The target is a UvrC family transcriptional regulator from Enterococcus faecalis, possibly just one domain of it.

Target sequence: MVARKKYDHFGIEIGRWNRDNVVNKIECDCGQLANKVRGKHEFFECADCGRCYHKERGEYVIKKTI

Starting minibinder: SGKELKEVKKYLSSKDLDKIIKITYNMVKAKGPKNLSKKDKKEFEGFIALHIDHALEKKGALSKVSDKTIDKVGPILLAIILAMLLS

A model of the two together, with the target as the first chain:
């Protein structure tokens, strides 16, 4: 299974050199980015398509699409 | 303002804040602390705010501190970091 790409606040992909940075953005299935929603526990929302994601076992997976 | 930092400190330990300061310090140092644009400073303030929000979330205190309070701590910590990097 290919892990979903994750990015920090600056849009830099999370990797070996910035592993401690908080994930701010993740790839959305629509091709855009889902942004971390502040004030919610590990919750991401794509402003373009409305897909929501949550963290499960270290991976970001769709929680609901509507 | 010192009020906002005191509010955050009710829920985050010195170790929690030191970690956020250290990560931010390293990124500011690598960027060049003498050459930060206004836009760069806003980005680092947002970075700090995101990390405080995340730390509060891990402590179960996310509802205890407003987004406005968190946003005001960002400039405070960045100013401290810049003072540490500039002599």
């Amino acid at each position: 299974m290919v892990a979903r790409k994750k990015y920090d606040h600056f849009g830099i992909e999370i990797g070996r050199w910035n592993r401690d940075n908080v994930v701010n953005k993740i790839e959305c299935d629509c091709g855009q980015l889902a942004n971390k929603v502040r004030g919610k526990h590990e919750f991401f929302e794509c402003a373009d398509c409305g897909r929501c994601y949550h963290k499960e076992r270290g991976e970001y997976v769709i929680k609901k699409t509507i | 303002s010192g009020k906002e930092l005191k509010e955050v400190k009710k829920y985050l330990s010195s170790k929690d804040l030191d970690k956020i300061i250290k990560i931010t310090y390293n990124m500011v140092k690598a960027k060049g602390p003498k050459n930060l644009s206004k836009k760069d400073k806003k980005e680092f303030e947002g970075f700090i705010a995101l990390h405080i929000d995340h730390a509060l979330e891990k402590k179960g205190a996310l509802s205890k501190v407003s987004d406005k309070t968190i946003d005001k701590v960002g400039p405070i910590l960045l100013a401290i970091i810049l003072a540490m990097l500039l002599s």

All structures and effects on binding described here are computed predictions, not laboratory measurements.

What happens when the binder takes E43D in helix 3 and D71E in helix 4?

Prediction: The pair is inferior to the starting design by the score. Both changes keep a negative charge and alter only its reach. Neither design has a reliable placement on the target, so contacts cannot explain the decline. The start remains the baseline, the design on which the next step is built.

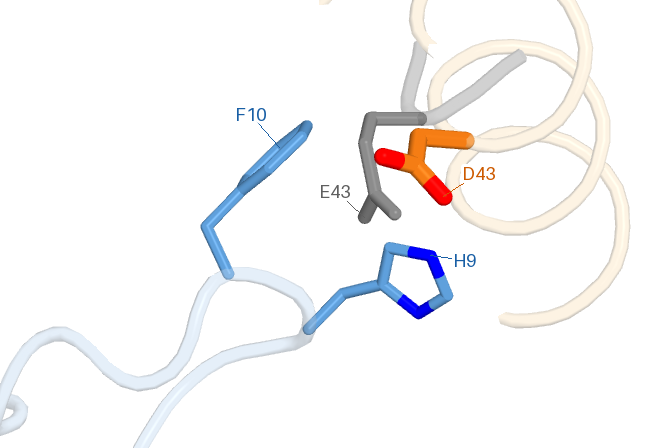
E43D near target H9 and F10, with the old side chain in gray, the new one in orange and target residues in blue. The close-ups each come from a single predicted structure, whose polar contacts are dashed; the text counts only contacts that most of the models share.

What does D53E, in helix 3, do on its own?

Prediction: The score is essentially unchanged. The acid gains one carbon of length, but the binder's position stays uncertain, and the change is not kept.

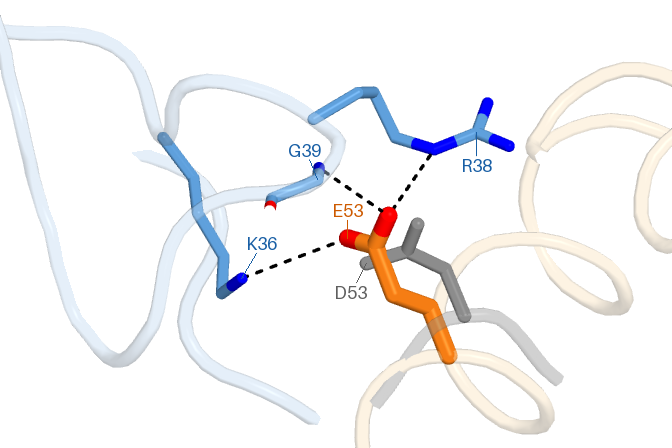
D53E with target K36, R38 and G39.

How do F44W, G46N and H54Y fare together in helix 3?

Prediction: They are expected to reduce affinity. All three enlarge the side chain, but without a dependable binding mode before or after, none can be singled out. The baseline stands.

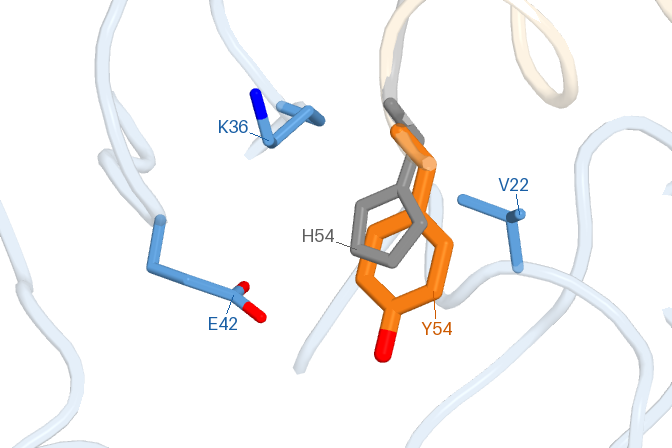
H54Y with target V22, K36 and E42.

What about shortening another helix 3 acid, with E57D?

Prediction: This change is expected to enhance affinity greatly. The binder now settles into a defined position, where D57 rests against target H41 and hydrogen bonds to it. Aspartate holds its carboxylate closer to the helix than glutamate does and has less freedom to move, which plausibly suits a nearby histidine. E57D enters the baseline.

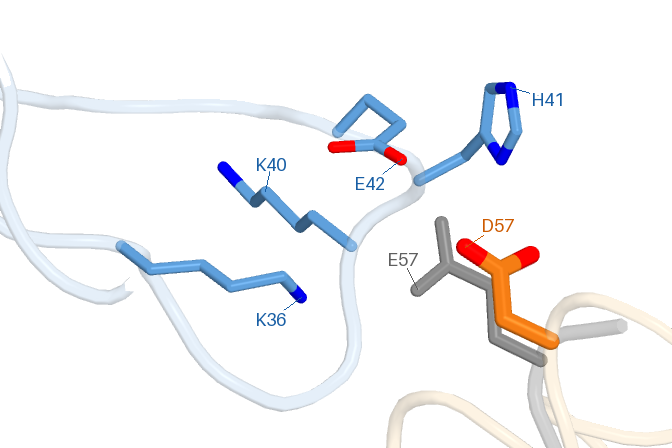
E57D with target K36, K40, H41 and E42.

What follows from E43Q and H51Y, both in helix 3?

Prediction: By the score, this design is inferior. Binder E43 touches target F10 and hydrogen bonds to target H9 both through the backbone and through a further link, which Q43 loses. Binder H51 lies against target N21 and V22 and hydrogen bonds to the V22 backbone, whereas Y51 only touches V22. Binder F47 also leaves N21. Either lost hydrogen bond could matter, and both changes are dropped.

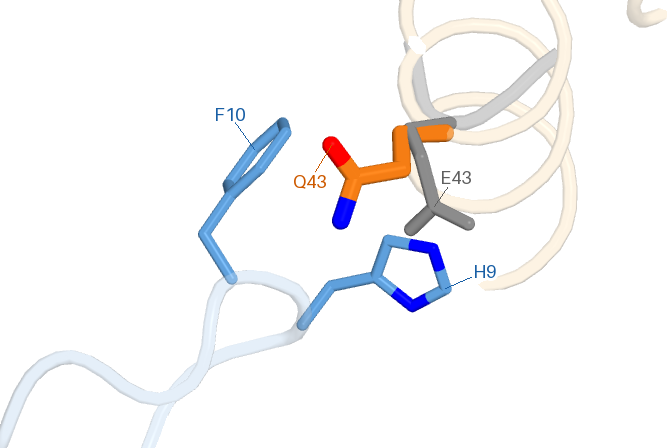
E43Q with target H9 and F10.

What does one added hydroxyl do, in the helix 3 change F47Y?

Prediction: A large reduction in affinity is expected. Binder F47 nestles against target H9, F10 and N21. Tyrosine keeps H9 and F10 but loses N21, and binder H51 loses its hydrogen bond to the target's V22 backbone. The site seems closely matched to phenylalanine, with a longer, more polar ring disturbing its neighbor one helical turn away. F47 stays.

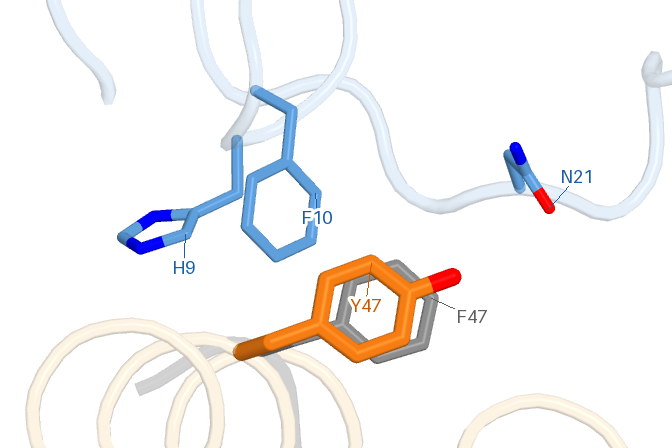
F47Y with target H9, F10 and N21.

How does the binder respond to K9A in helix 1, with D53E and D57E in helix 3?

Prediction: The result is far inferior by the score, and the binder no longer docks reliably. In the baseline, its K9 has no lasting target contact, D53 forms a salt bridge with target K36, and D57 bonds to target H41. Since D57E undoes the change that first gave a defined complex, it is the likeliest cause, though this step does not isolate it. Nothing carries forward.

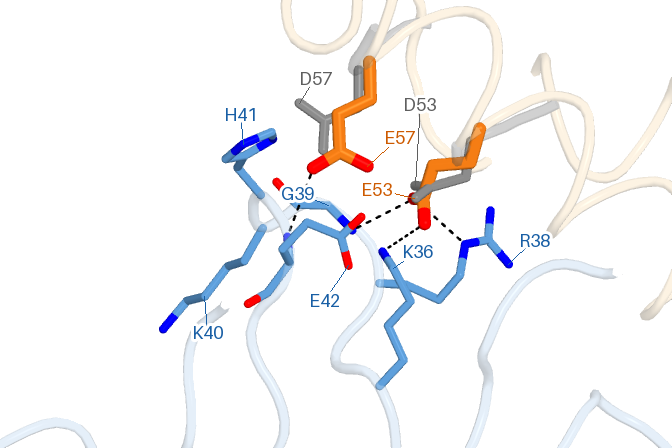
D57E and D53E with target K36, R38, G39, K40, H41 and E42.

What does D71E, in helix 4, do by itself?

Prediction: Affinity is expected to fall. Binder D71 forms a salt bridge with target R38, and glutamate keeps it while adding some packing. However, binder D67 loses its backbone hydrogen bond to R38. The longer acid may hold the arginine in a way that suits the rest of helix 4 less well, and D71 is retained.

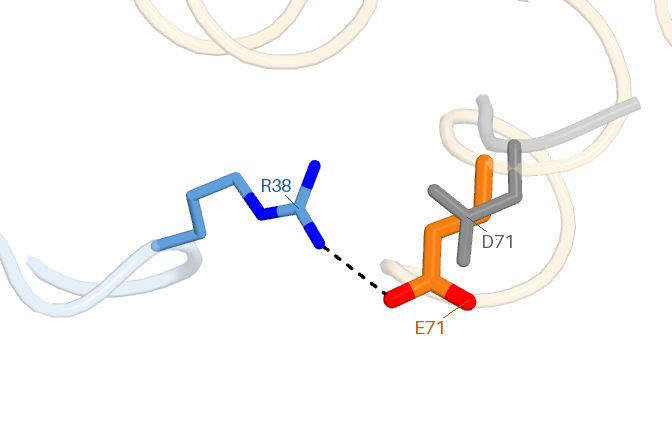
D71E with target R38.

How do M27I in helix 2 and H54M in helix 3 work out?

Prediction: The score rates them far inferior. In the baseline, binder M27 touches target F10 and binder H54 touches target V22. With a branched isoleucine replacing the flexible methionine, and a methionine replacing the histidine ring, the binder has no clear placement. Either swap could be responsible, and neither is kept.

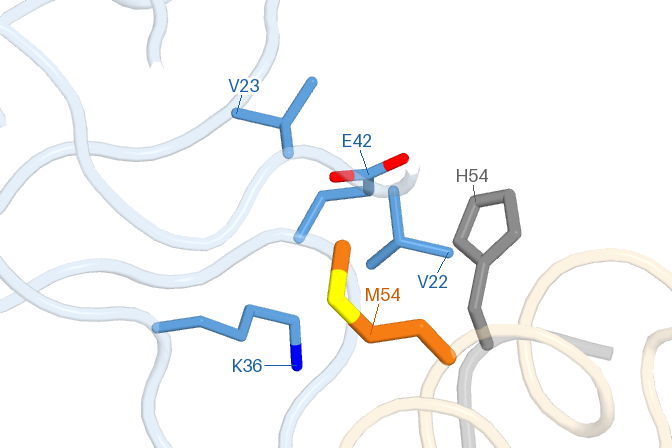
H54M with target V22, V23, K36 and E42.

What happens when D53E in helix 3 is paired with D67L in helix 4?

Prediction: This pair is expected to enhance affinity. Binder D53 already bridges to target K36, leans on R38 and hydrogen bonds to the G39 backbone. The longer E53 keeps all of that and adds a salt bridge to R38. Binder L67 gives up aspartate's salt bridge and backbone hydrogen bond with R38, lying against R38 and G39 instead.

Arginine offers both a charged tip and a nonpolar stem, so an acid and a leucine may serve it well together. The credit cannot be divided, and both changes join the baseline.

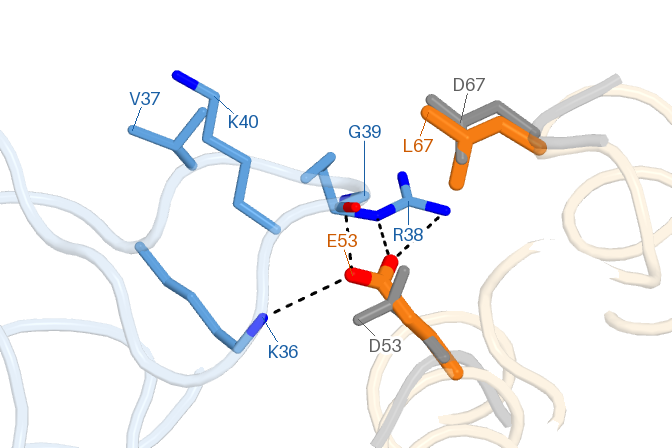
D53E and D67L with target K36, V37, R38, G39 and K40.

What comes of E4D in helix 1, A30L in helix 2 and E43P in helix 3?

Prediction: The combination is superior by the score. Binder position 4 has no persistent target contact in either form. L30 reaches target W17, which alanine does not, while binder M27 gains W17 and binder K31 gains target I12. P43 keeps the backbone hydrogen bond to target H9 and the contact with F10, but loses glutamate's other bond to H9.

The wider nonpolar contact along helix 2 is a plausible source of the gain, and proline may steady the beginning of helix 3. No change is tested alone, and all three carry forward.

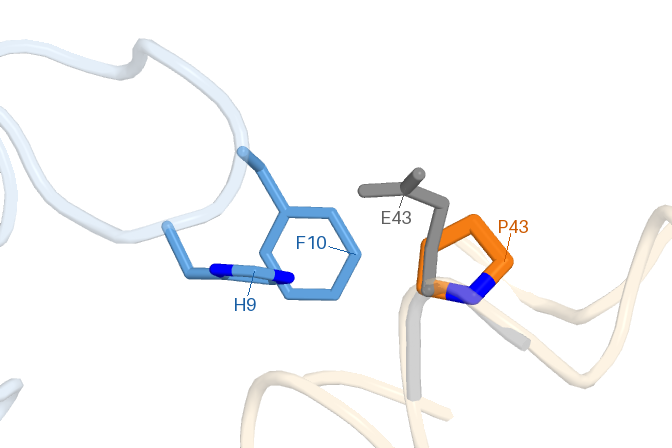
E43P with target H9 and F10.

What is the effect of a larger ring in helix 3, with H51W?

Prediction: It is expected to reduce affinity sharply. Tryptophan keeps target N21 and V22 and reaches D20, but forfeits histidine's hydrogen bond to the V22 backbone. Although binder L50 gains target H9, helix 2 suffers: I23 leaves target D20, and M27 and L30 leave target W17. As with the earlier tyrosine, a bigger ring appears unable to reproduce histidine's bonding geometry. H51 remains.

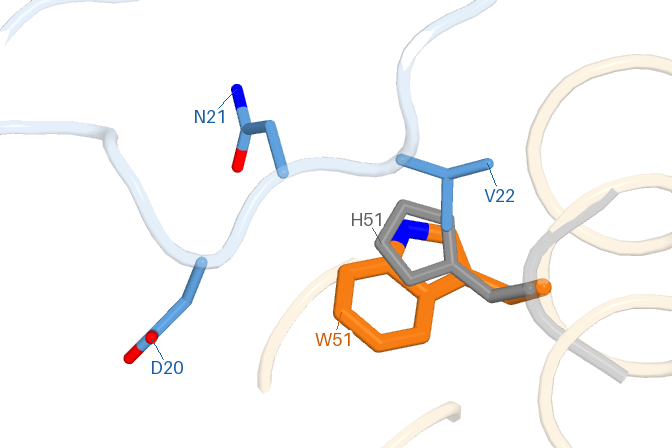
H51W with target D20, N21 and V22.

How do M27R in helix 2, L62I in the loop after helix 3, and L67E in helix 4 perform?

Prediction: The design is far inferior by the score. Binder R27 keeps target F10 and forms a salt bridge with target D8, but loses W17. I62 touches target G39 and K40 just as leucine does, while E67 keeps target R38 and loses G39. Elsewhere, binder I23 gains target N21, but L30, K31 and H51 part from target W17, I12 and N21, respectively. The new charge pair apparently cannot repay the lost packing, and the set is discarded.

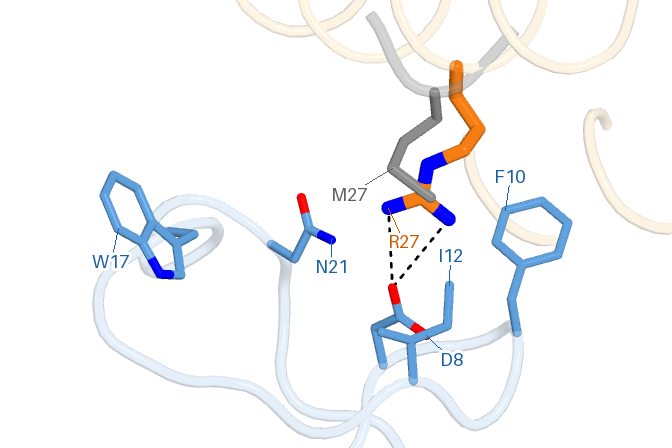
M27R with target D8, F10, I12, W17 and N21.

What about M27Y in helix 2 alongside G46S in helix 3?

Prediction: Reduced affinity is expected. Binder Y27 hydrogen bonds to target D8 and N21 and touches F10 and I12, but gives up W17. S46 meets target H9, which glycine only grazes. Binder K19 gains target D20, and L50 trades target V22 for H9. Once again, binder L30 and K31 lose target W17 and I12, suggesting that polar bonds from position 27 are a poor exchange for that nonpolar patch. The baseline holds.

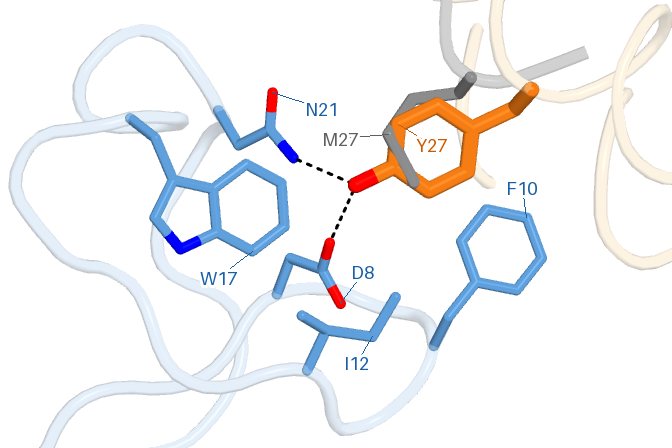
M27Y with target D8, F10, I12, W17 and N21.

Where do I23V in helix 2, with F47I and E53Y in helix 3, leave the design?

Prediction: They leave it far inferior by the score, with no trustworthy binding mode. The changes shorten the side chain touching target D20, remove the ring beside target H9, F10 and N21, and take away the acid that pairs with target K36 and R38. Any of these could contribute, and all are set aside.

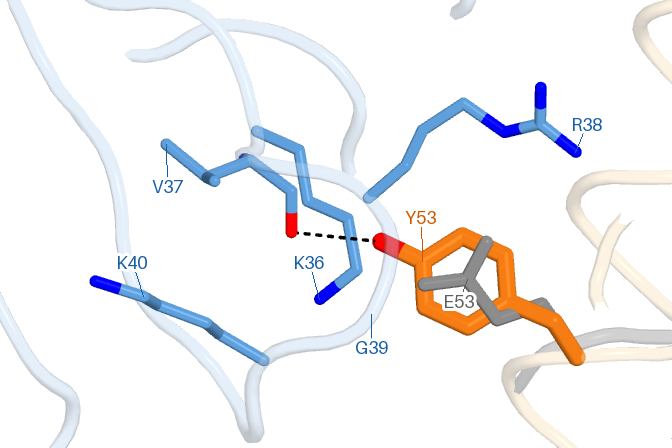
E53Y with target K36, V37, R38, G39 and K40.

What results from F47L and H54F in helix 3, plus I70V in helix 4?

Prediction: Affinity is expected to drop steeply. Binder L47 keeps target H9 and F10 but loses N21, as tyrosine did. F54 still touches target V22, and position 70 still only brushes target R38. Binder L50 gains target H9, yet M27, L30 and K31 lose their hold on target W17 and I12. Phenylalanine at 47 may help seat helix 2, though the other changes cloud that reading. None is adopted.

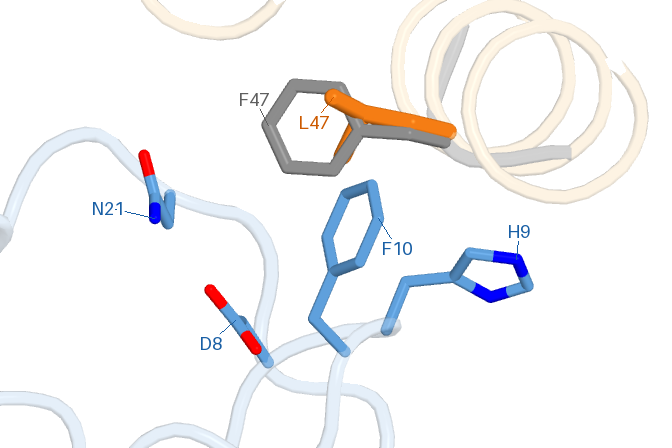
F47L with target D8, H9, F10 and N21.

How does the binder fare with F44L in helix 3 and L67F in helix 4?

Prediction: By the score, it is greatly inferior. Binder F44 sits against target F10, whereas leucine hardly reaches it. F67 touches target R38 and G39, as L67 does. Binder M27 and L30 lose target W17, and K31 loses target I12. The weakened aromatic contact is the more visible suspect, but F67 cannot be cleared. The baseline is unchanged.

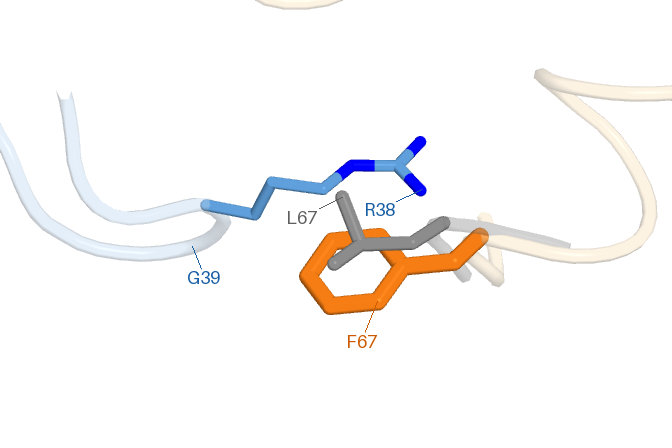
L67F with target R38 and G39.

What do L30F in helix 2 and I70R in helix 4 bring?

Prediction: They are expected to reduce affinity. Binder F30 keeps target W17 and adds I12, while binder K31 loses I12. R70 replaces a glancing contact with a positive charge near target R38, which probably repels it. Binder L62 gains target H41, but L67 loses target G39. Neither change is kept.

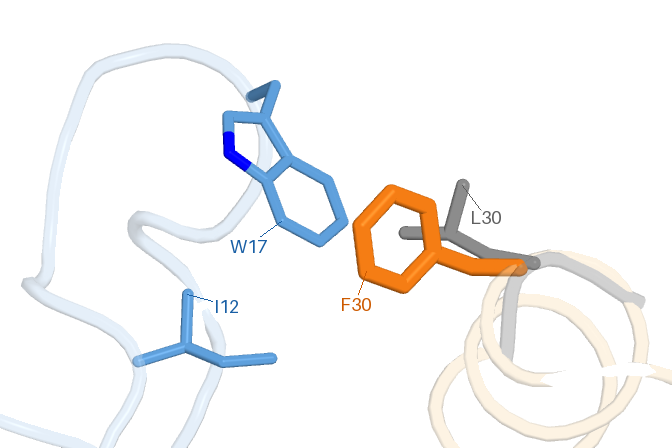
L30F with target I12 and W17.

The best design overall carries E4D, A30L, E43P, D53E, E57D and D67L. It is far superior to the start by the score, and its interface is predicted with confidence.

Final sequence: SGKDLKEVKKYLSSKDLDKIIKITYNMVKLKGPKNLSKKDKKPFEGFIALHIEHALDKKGALSKVSLKTIDKVGPILLAIILAMLLS

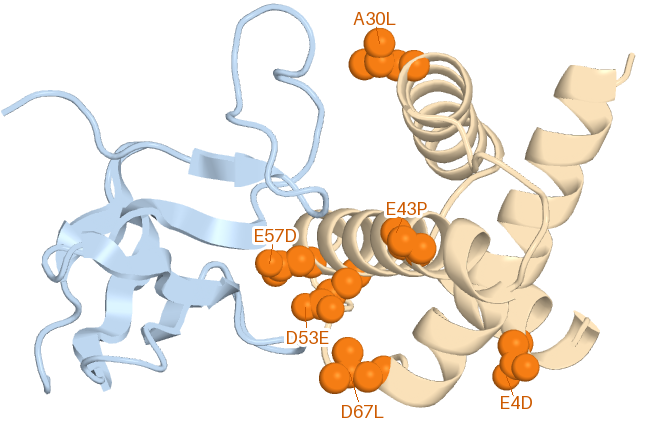
The final complex, with the target in pale blue, the binder in pale orange and side chains that differ from the start as orange spheres.

The predictions favor a binder that combines nonpolar packing on one part of this target with well-placed acids on another. Around target H9, F10, I12 and W17, they favor phenylalanines at binder positions 44 and 47, a flexible methionine at 27 and leucine at 30, supported by K31 and by P43 with its backbone hydrogen bond. Along target D20 to N24, binder I23, L50 and H54 supply packing, and the compact H51 hydrogen bonds to the V22 backbone.

At the target's K36 to H41 stretch, acid length matters. The clearest preference is for aspartate at binder position 57, facing H41. Aspartate is also favored at 71, facing R38, while glutamate at 53 reaches both K36 and R38 in a design that has leucine at 67. That leucine and binder L62 cover the target loop from R38 to K40.

The predictions disfavor tyrosine at binder position 47, tryptophan at 51 and longer acids at 57 or 71. Less certainly, since the changes come in groups, they argue against aliphatic residues at 44 or 47, large polar residues at 27 and a positive charge beside target R38. Every variant that gives up helix 2's contact with target W17 is inferior by the score, even when it gains a salt bridge or hydrogen bonds.